Client: What is the target?

Consultant: A CRISPR-associated DxTHG motif protein from Helicobacter cinaedi, possibly just one domain. The site is a largely helical surface mixing hydrophobic and charged side chains.

Client: Here is the target: MLIIMILGMVGINKDRQKSFAKYTSQDFNIIDKEYSNSTDVLLSNFPNAKFEFITTKEALERQKLVFDDRLEYLHKLESHAHELKSNDDIDLVLRKVLEIIQTSKDSHQKILLDITHGMRHQPLMAAFGATLARVDMKADIQILYAKEIKPNKEYEYIFLDKYSDLGINAILLNGFISTLSMPKLPP

And the starting minibinder: DFDFEEEVEEVFDDFLSDFADDGGPISFESMVKLLEKVIKILKKEGVSPEDRMELIIQLVRKFVEFLSQ

The two are predicted to dock like this:
């Protein structure tokens, strides 16, 4: 299994206090404990998966603080980080998703794309990347999102490709609109 | 310069019209439908996988520009 994750800023507050929440799923087993974020859940519950992280420098450094007491997680983060060169180019996340899938060269592997911690345009562009890979490259890819059930306390995983729920579409678009910056578009 | 250009543009315009009429957020289903229609056209016209990918990326950029307005 290949797990592609967008790293975000969740898991530690500005006072360097680690946050914790419960995560549930109807589709896979999650060990009953609290987790700092979705990255913590997937690293803990899929220890044998291959991980590839799409990230900014800032998000990667934040996640190293979240996991500073877990050497195996720090090693995976450092060894499999794909740093975005610029936040201004809106298609970089989409291109990175496709590049990771192409580089794996295993057309039969199951791929899980977690967009939970994506910011701005990242979740939308990652979802387009996954859809393109499924349709054109015949990738076995599913899009995963941890939906907030109780603010900062409880989350439930959903697969976006199984749902045409207006609430899921609002998650993708609202995240983009509420943090919208107009990138410099080519002519 | 490509014979399919008008056909792809029509599919994209239909998608934008459906979004504007609903006034709602983009559904995952409508994203899949858009990409399937565009890929079907590009394959019928013999466009290479690499060129399809770049053309679709440019369409996605234009769509994001539309959302920014």
């Amino acid at each position: 299994m290949l797990i592609i994750m967008i790293l975000g800023m969740v898991g530690i507050n500005k006072d360097r206090q680690k946050s914790f929440a419960k995560y549930t799923s109807q589709d896979f087993n999650i060990i009953d404990k609290e987790y700092s974020n979705s990255t913590d859940v997937l690293l803990s519950n899929f220890p044998n998966a291959k991980f590839e992280f799409i990230t900014t420098k800032e998000a990667l450094e934040r996640q190293k603080l979240v996991f500073d007491d877990r050497l195996e997680y720090l090693h995976k983060l450092e060894s499999h980080a794909h740093e975005l060169k610029s936040n201004d180019d809106i298609d970089l996340v989409l291109r990175k998703v496709l590049e990771i899938i192409q580089t794996s060269k295993d057309s039969h592997q199951k791929i899980l794309l977690d967009i939970t911690h994506g910011m701005r345009h990242q979740p939308l562009m990652a979802a387009f990347g996954a859809t393109l890979a499924r349709v054109d490259m015949k990738a076995d890819i599913q899009i995963l999102y941890a939906k907030e059930i109780k603010p900062n306390k409880e989350y439930e995983y959903i697969f976006l490709d199984k749902y045409s729920d207006l609430g899921i579409n609002a998650i993708l678009l609202n995240g983009f609109i509420s943090t919208l910056s107009m990138p410099k578009l080519p002519p | 310069d490509f014979d399919f250009e008008e056909e792809v543009e029509e599919v994209f315009d239909d998608f934008l019209s459906d979004f504007a009429d609903d006034g709602g957020p983009i559904s995952f289903e409508s994203m899949v439908k858009l990409l399937e229609k565009v890929i079907k056209i590009l394959k019928k016209e013999g466009v290479s996988p690499e060129d399809r990918m770049e053309l679709i990326i440019q369409l996605v950029r234009k769509f994001v520009e539309f959302l920014s307005q």

Consultant: All structures and binding outcomes here are computed, not measured. Mutated residues are the binder's, and their partners are the target's. Each design is compared with the baseline, the best so far.

Client: Arg52 forms a salt bridge with Asp136, Arg61 with Asp89 and Asp91, and Glu65 touches Leu185. Does Arg52→Phe + Arg61→Ala + Glu65→Thr improve affinity?

Consultant: No, predicted affinity is poorer, and no reliable pose emerges. Removing both arginines' charge pairs may contribute.

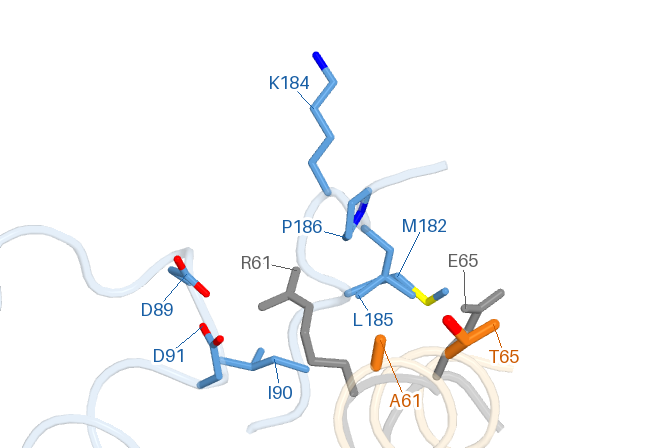
Arg61→Ala + Glu65→Thr overlaid on the earlier pose near Asp89, Asp91 and Leu185, with old side chains gray, new ones orange and target residues blue. Dashes in these pictures mark polar contacts in a single prediction; the text counts only contacts that most of the models share.

Client: Lys43 grazes Val135 and Asp136; Phe63 rests on Phe128. Is Lys43→Arg + Phe63→Leu worse at binding?

Consultant: No, they're predicted to be comparable, so the baseline stays. In a different pose, Arg43 pairs with Asp165 and Leu63 brushes Leu173, perhaps trading packing for charge attraction.

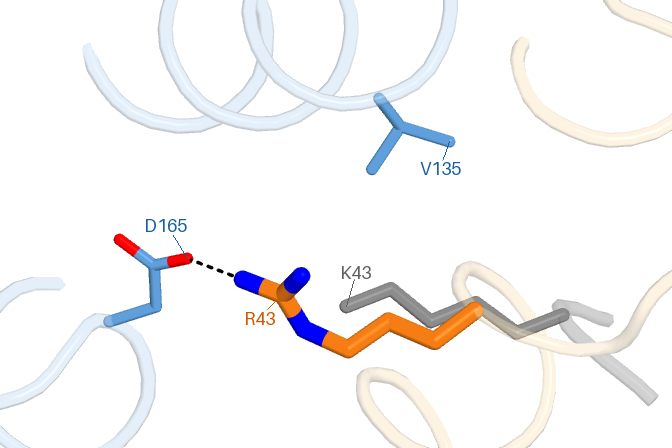
Lys43→Arg near Val135 and Asp165, with the old binder overlaid on the new pose.

Client: Ile57 lies against Asp91, Leu94 and Arg95, near Arg61's salt bridges. Would Ile57→His + Arg61→Met make the complex more or less stable?

Consultant: Less stable in the model, with placement uncertain. Polar histidine may suit Leu94 poorly, though either mutation could be responsible.

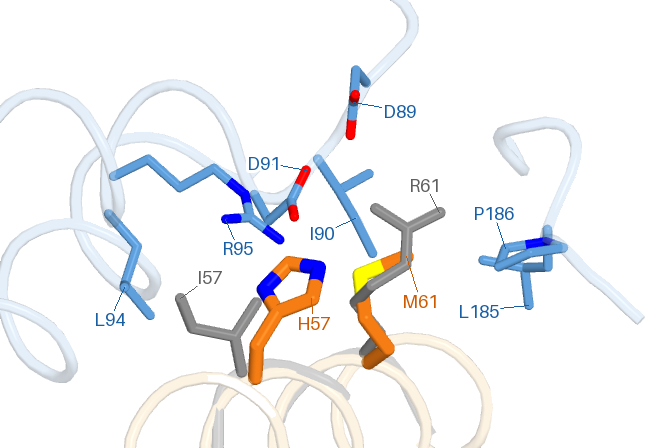
Ile57→His + Arg61→Met overlaid on the earlier pose near Asp91, Leu94 and Arg95.

Client: Ser27 skims Asn169, and Arg61 also touches Ile90 and Pro186. Does Ser27→Thr + Arg61→Leu raise affinity?

Consultant: Yes, predicted affinity is far better, making this the baseline. Thr27 settles against Asn169, and Leu61 against Ile90 and Pro186. The pose shifts, bringing binder Phe28 onto Phe128 and binder Met31 onto Leu173. Better hydrophobic packing plausibly outweighs the lost salt bridges.

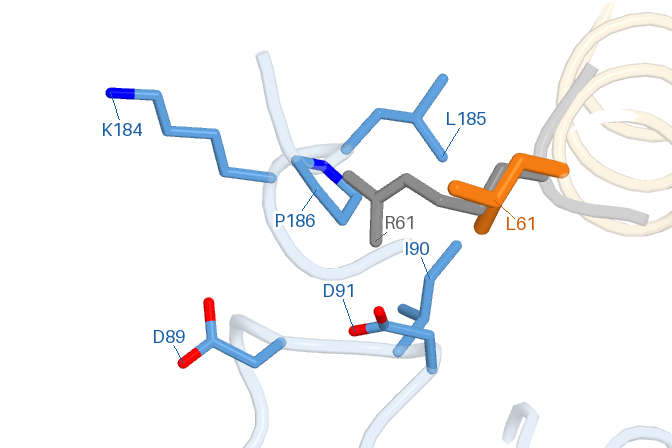
Arg61→Leu beside Asp89, Ile90, Asp91 and Pro186.

Client: Phe28 nestles among Leu124, Ala127, Phe128 and Leu172; Met53 meets Leu98; Val60 contacts Leu94, Met125 and Phe128. Is Phe28→Leu + Met53→Tyr + Val60→Phe a worse binder?

Consultant: Yes, far worse by prediction, without a dependable pose. Leucine may underfill one pocket while the new rings crowd their neighbors.

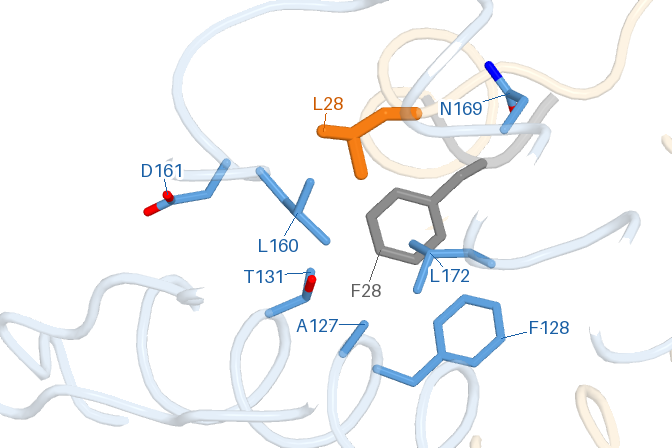
Phe28→Leu overlaid on the earlier pose near Ala127, Phe128 and Leu172.

Client: Asp22 and Pro49 have no lasting partners, and Ile56 touches Leu132. What does Asp22→Lys + Pro49→Gln + Ile56→Met do to stability?

Consultant: The modelled complex is more stable and becomes the baseline. Lys22 stays free, Gln49 grazes Asp136 and Met137, and Met56 keeps Leu132. Binder Glu29 gains a hydrogen bond to Asn169, and binder Met53 moves from Leu98 to Leu132 and Asp136. Flexible methionine may ease this repacking, but no mutation earns credit alone.

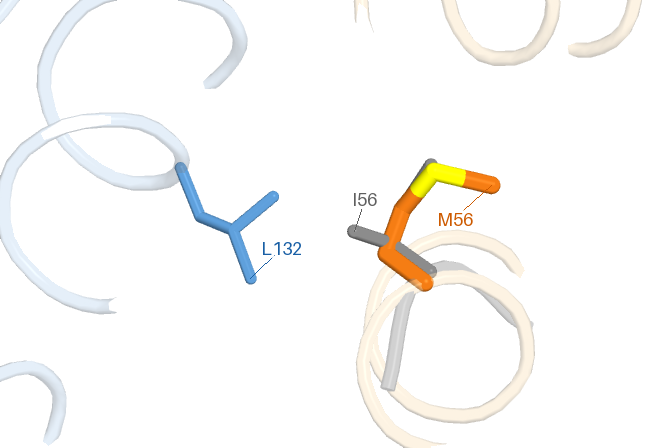
Ile56→Met beside Leu132.

Client: Gln49 has those light contacts, Val60 its hydrophobic pocket, and Ser68 brushes Phe176. Does Gln49→Ile + Val60→Leu + Ser68→Ala strengthen binding?

Consultant: No, expected affinity is far poorer, and the pose is unresolved. Even leucine may be too large at position 60.

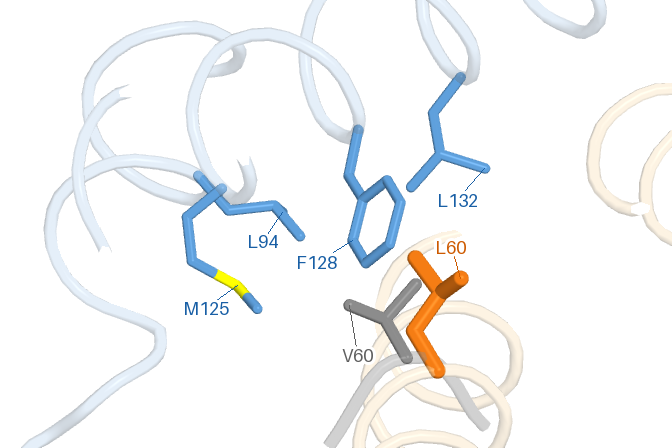
Val60→Leu among Leu94, Met125, Phe128 and Leu132.

Client: Gly23 has no steady contact, while Arg52 pairs with Asp136. Is Gly23→Glu + Arg52→His worse?

Consultant: Yes, predicted binding is far worse. Glu23 finds no partner, and His52 offers Asp136 a hydrogen bond instead of a salt bridge. The pose shifts, separating binder Thr27 and Phe28 from Asn169. Lost charge or lost loop flexibility could explain it.

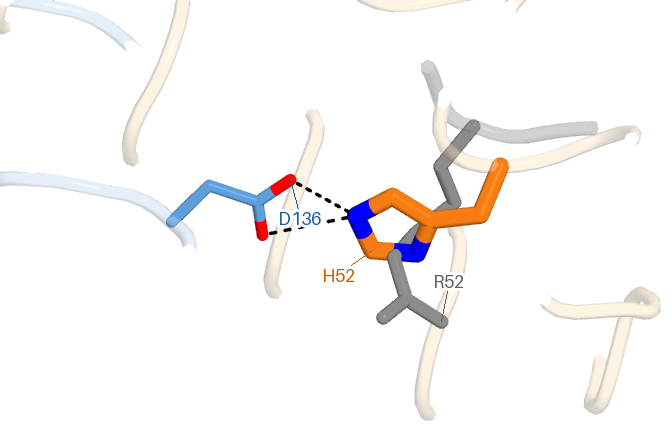
Arg52→His beside Asp136.

Client: Met56 rests on Leu132, and Val64 on Ile90. Would Met56→Leu + Val64→Tyr stabilize or destabilize the complex?

Consultant: It is computed to be far less stable. Leu56 keeps Leu132 and Tyr64 adds His121, but binder Phe63 leaves Phe128. The bulky tyrosine may disturb neighboring packing.

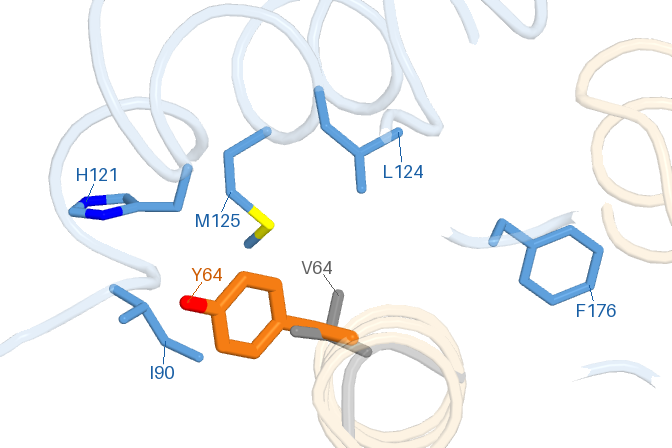
Val64→Tyr near Ile90, His121 and Phe176.

Client: Met53 touches Leu132 and Asp136, and Phe63 lies on Phe128. Does Met53→His + Phe63→Glu give better affinity?

Consultant: No, far poorer in the prediction, with no trustworthy pose. Putting a charge against Phe128's ring is probably costly.

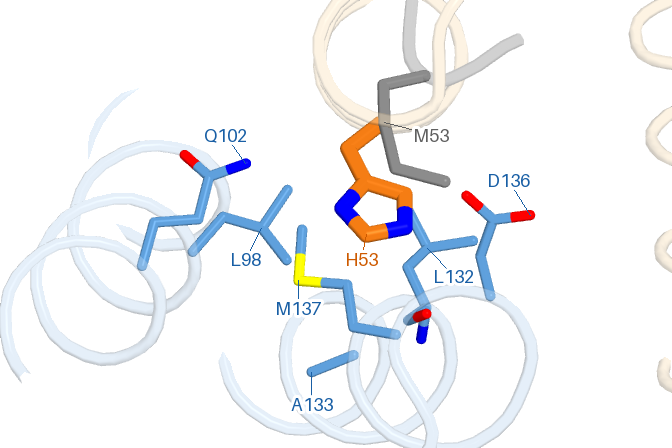
Met53→His overlaid on the earlier pose near Leu132, Asp136 and Met137.

Client: Phe28 fills its pocket and hydrogen-bonds to Asn169 through the backbone. Glu29 also bonds to Asn169, close to like-charged Asp165. Is Phe28→Ile + Glu29→Tyr a weaker binder?

Consultant: Yes, it is predicted to be weaker. Ile28 trades Ala127 for Leu173, and Tyr29 leans on Asp165. Both hydrogen bonds disappear, along with binder Thr27's contact, so releasing Asn169 likely costs more than removing the repulsion gains.

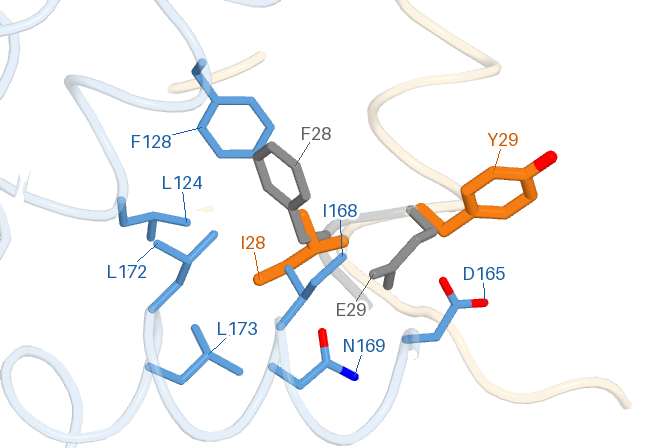
Phe28→Ile + Glu29→Tyr near Phe128, Asp165, Asn169 and Leu172.

Client: Phe4 has no regular partner, and Ser68 just reaches Phe176. How stable is the complex with Phe4→Ala + Ser68→Ala?

Consultant: More stable, the model says, so both are carried forward. Ala4 stays off the target and Ala68 only skims Leu180. The contacts don't explain the gain, though alanine generally favors helices.

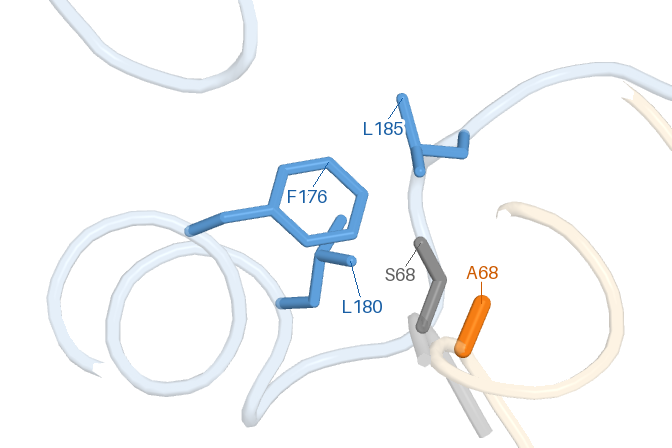
Ser68→Ala near Phe176, Leu180 and Leu185.

Client: Met53 now meets Asp136 and Met137, Gln58 nothing consistently, and Leu61 Ile90. Does Met53→Leu + Gln58→Glu + Leu61→Gly improve affinity?

Consultant: No, modelled affinity is far poorer. Leu53 keeps both partners and Glu58 has none, while Gly61 gives up Ile90. Glycine probably removes useful packing and loosens the helix.

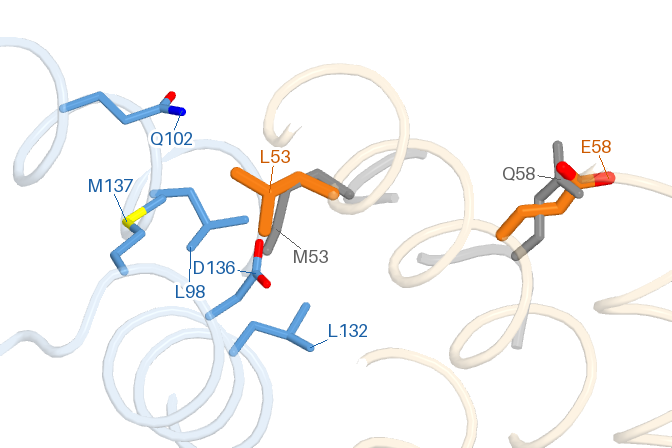
Met53→Leu + Gln58→Glu near Leu98, Asp136 and Met137.

Client: Glu29 still sits near Asp165, and Ser48 has no stable contact. Is Glu29→Gln + Ser48→Pro worse at binding?

Consultant: No, predicted binding is comparable, leaving the baseline unchanged. Gln29 hydrogen-bonds to Asp165 and Asn169, and Pro48 stays clear. The improved local chemistry brings no evident gain.

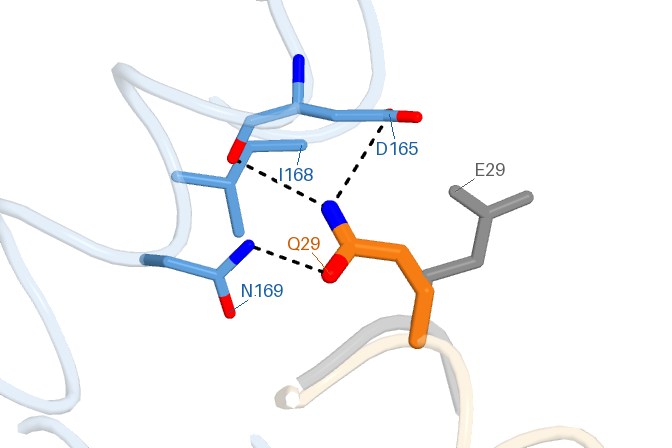
Glu29→Gln beside Asp165, Ile168 and Asn169.

Client: Arg52 holds Asp136, and Leu61 covers Ile90. Would Arg52→Asn + Leu61→Lys leave the complex more or less stable?

Consultant: Far less stable by prediction, with no convincing placement. Asparagine cannot form the salt bridge, and lysine may suit Ile90 less well than leucine.

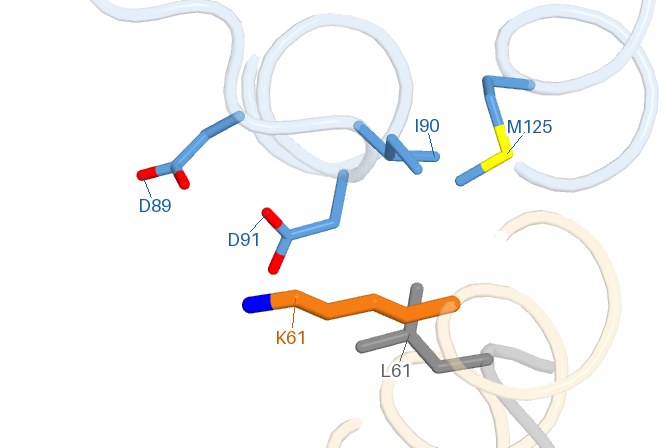
Leu61→Lys near Asp89, Ile90 and Asp91.

Client: Thr27 touches Asn169, Val32 touches Thr131, and Val60 sits against Leu94, Met125 and Phe128. Does Thr27→Met + Val32→His + Val60→Tyr increase affinity?

Consultant: No, computed affinity is far poorer, and the pose is uncertain. All three side chains grow, so crowding is plausible.

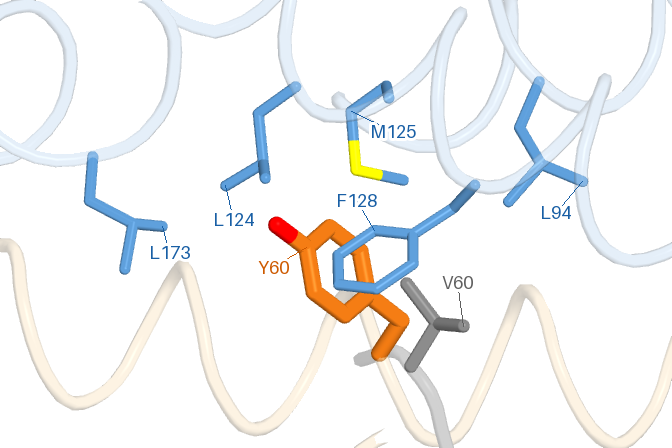
Val60→Tyr overlaid on the earlier pose near Leu94, Met125 and Phe128.

Client: Which design is best overall?

Consultant: The one carrying Phe4→Ala + Asp22→Lys + Ser27→Thr + Pro49→Gln + Ile56→Met + Arg61→Leu + Ser68→Ala. It is predicted to bind far better than the start, with a confidently modelled interface: DFDAEEEVEEVFDDFLSDFADKGGPITFESMVKLLEKVIKILKKEGVSQEDRMELMIQLVLKFVEFLAQ

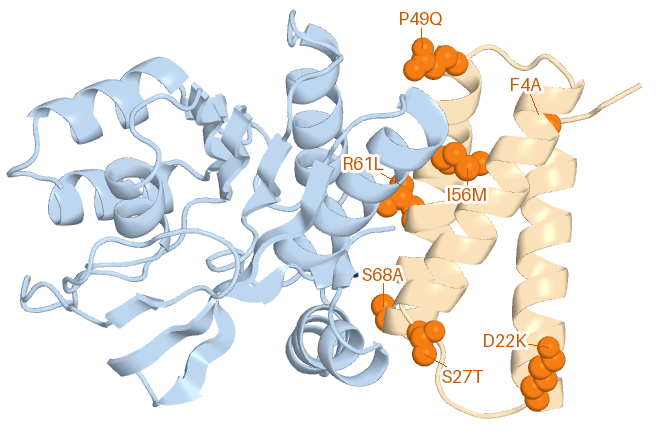
The final complex, target pale blue and binder pale orange, with side chains that differ from the start as orange spheres.

Client: So what does this target want from a binder?

Consultant: The predictions favor closely fitted hydrophobic side chains: Phe28 in the pocket beside target Phe128, compact Val60 against Leu94 and Met125, Ile57 on Leu94, Met56 on Leu132, and Leu61 and Val64 on Ile90. Around that core, they favor a positive Arg52 facing target Asp136, and Thr27 plus the backbone of Phe28 holding target Asn169.

They disfavor larger residues at binder positions 60 and 64, smaller ones at 28, replacing Arg52 or Met53, glycine or lysine at 61, and negative charge at 63. Because mutations always come in groups, each preference is an inference.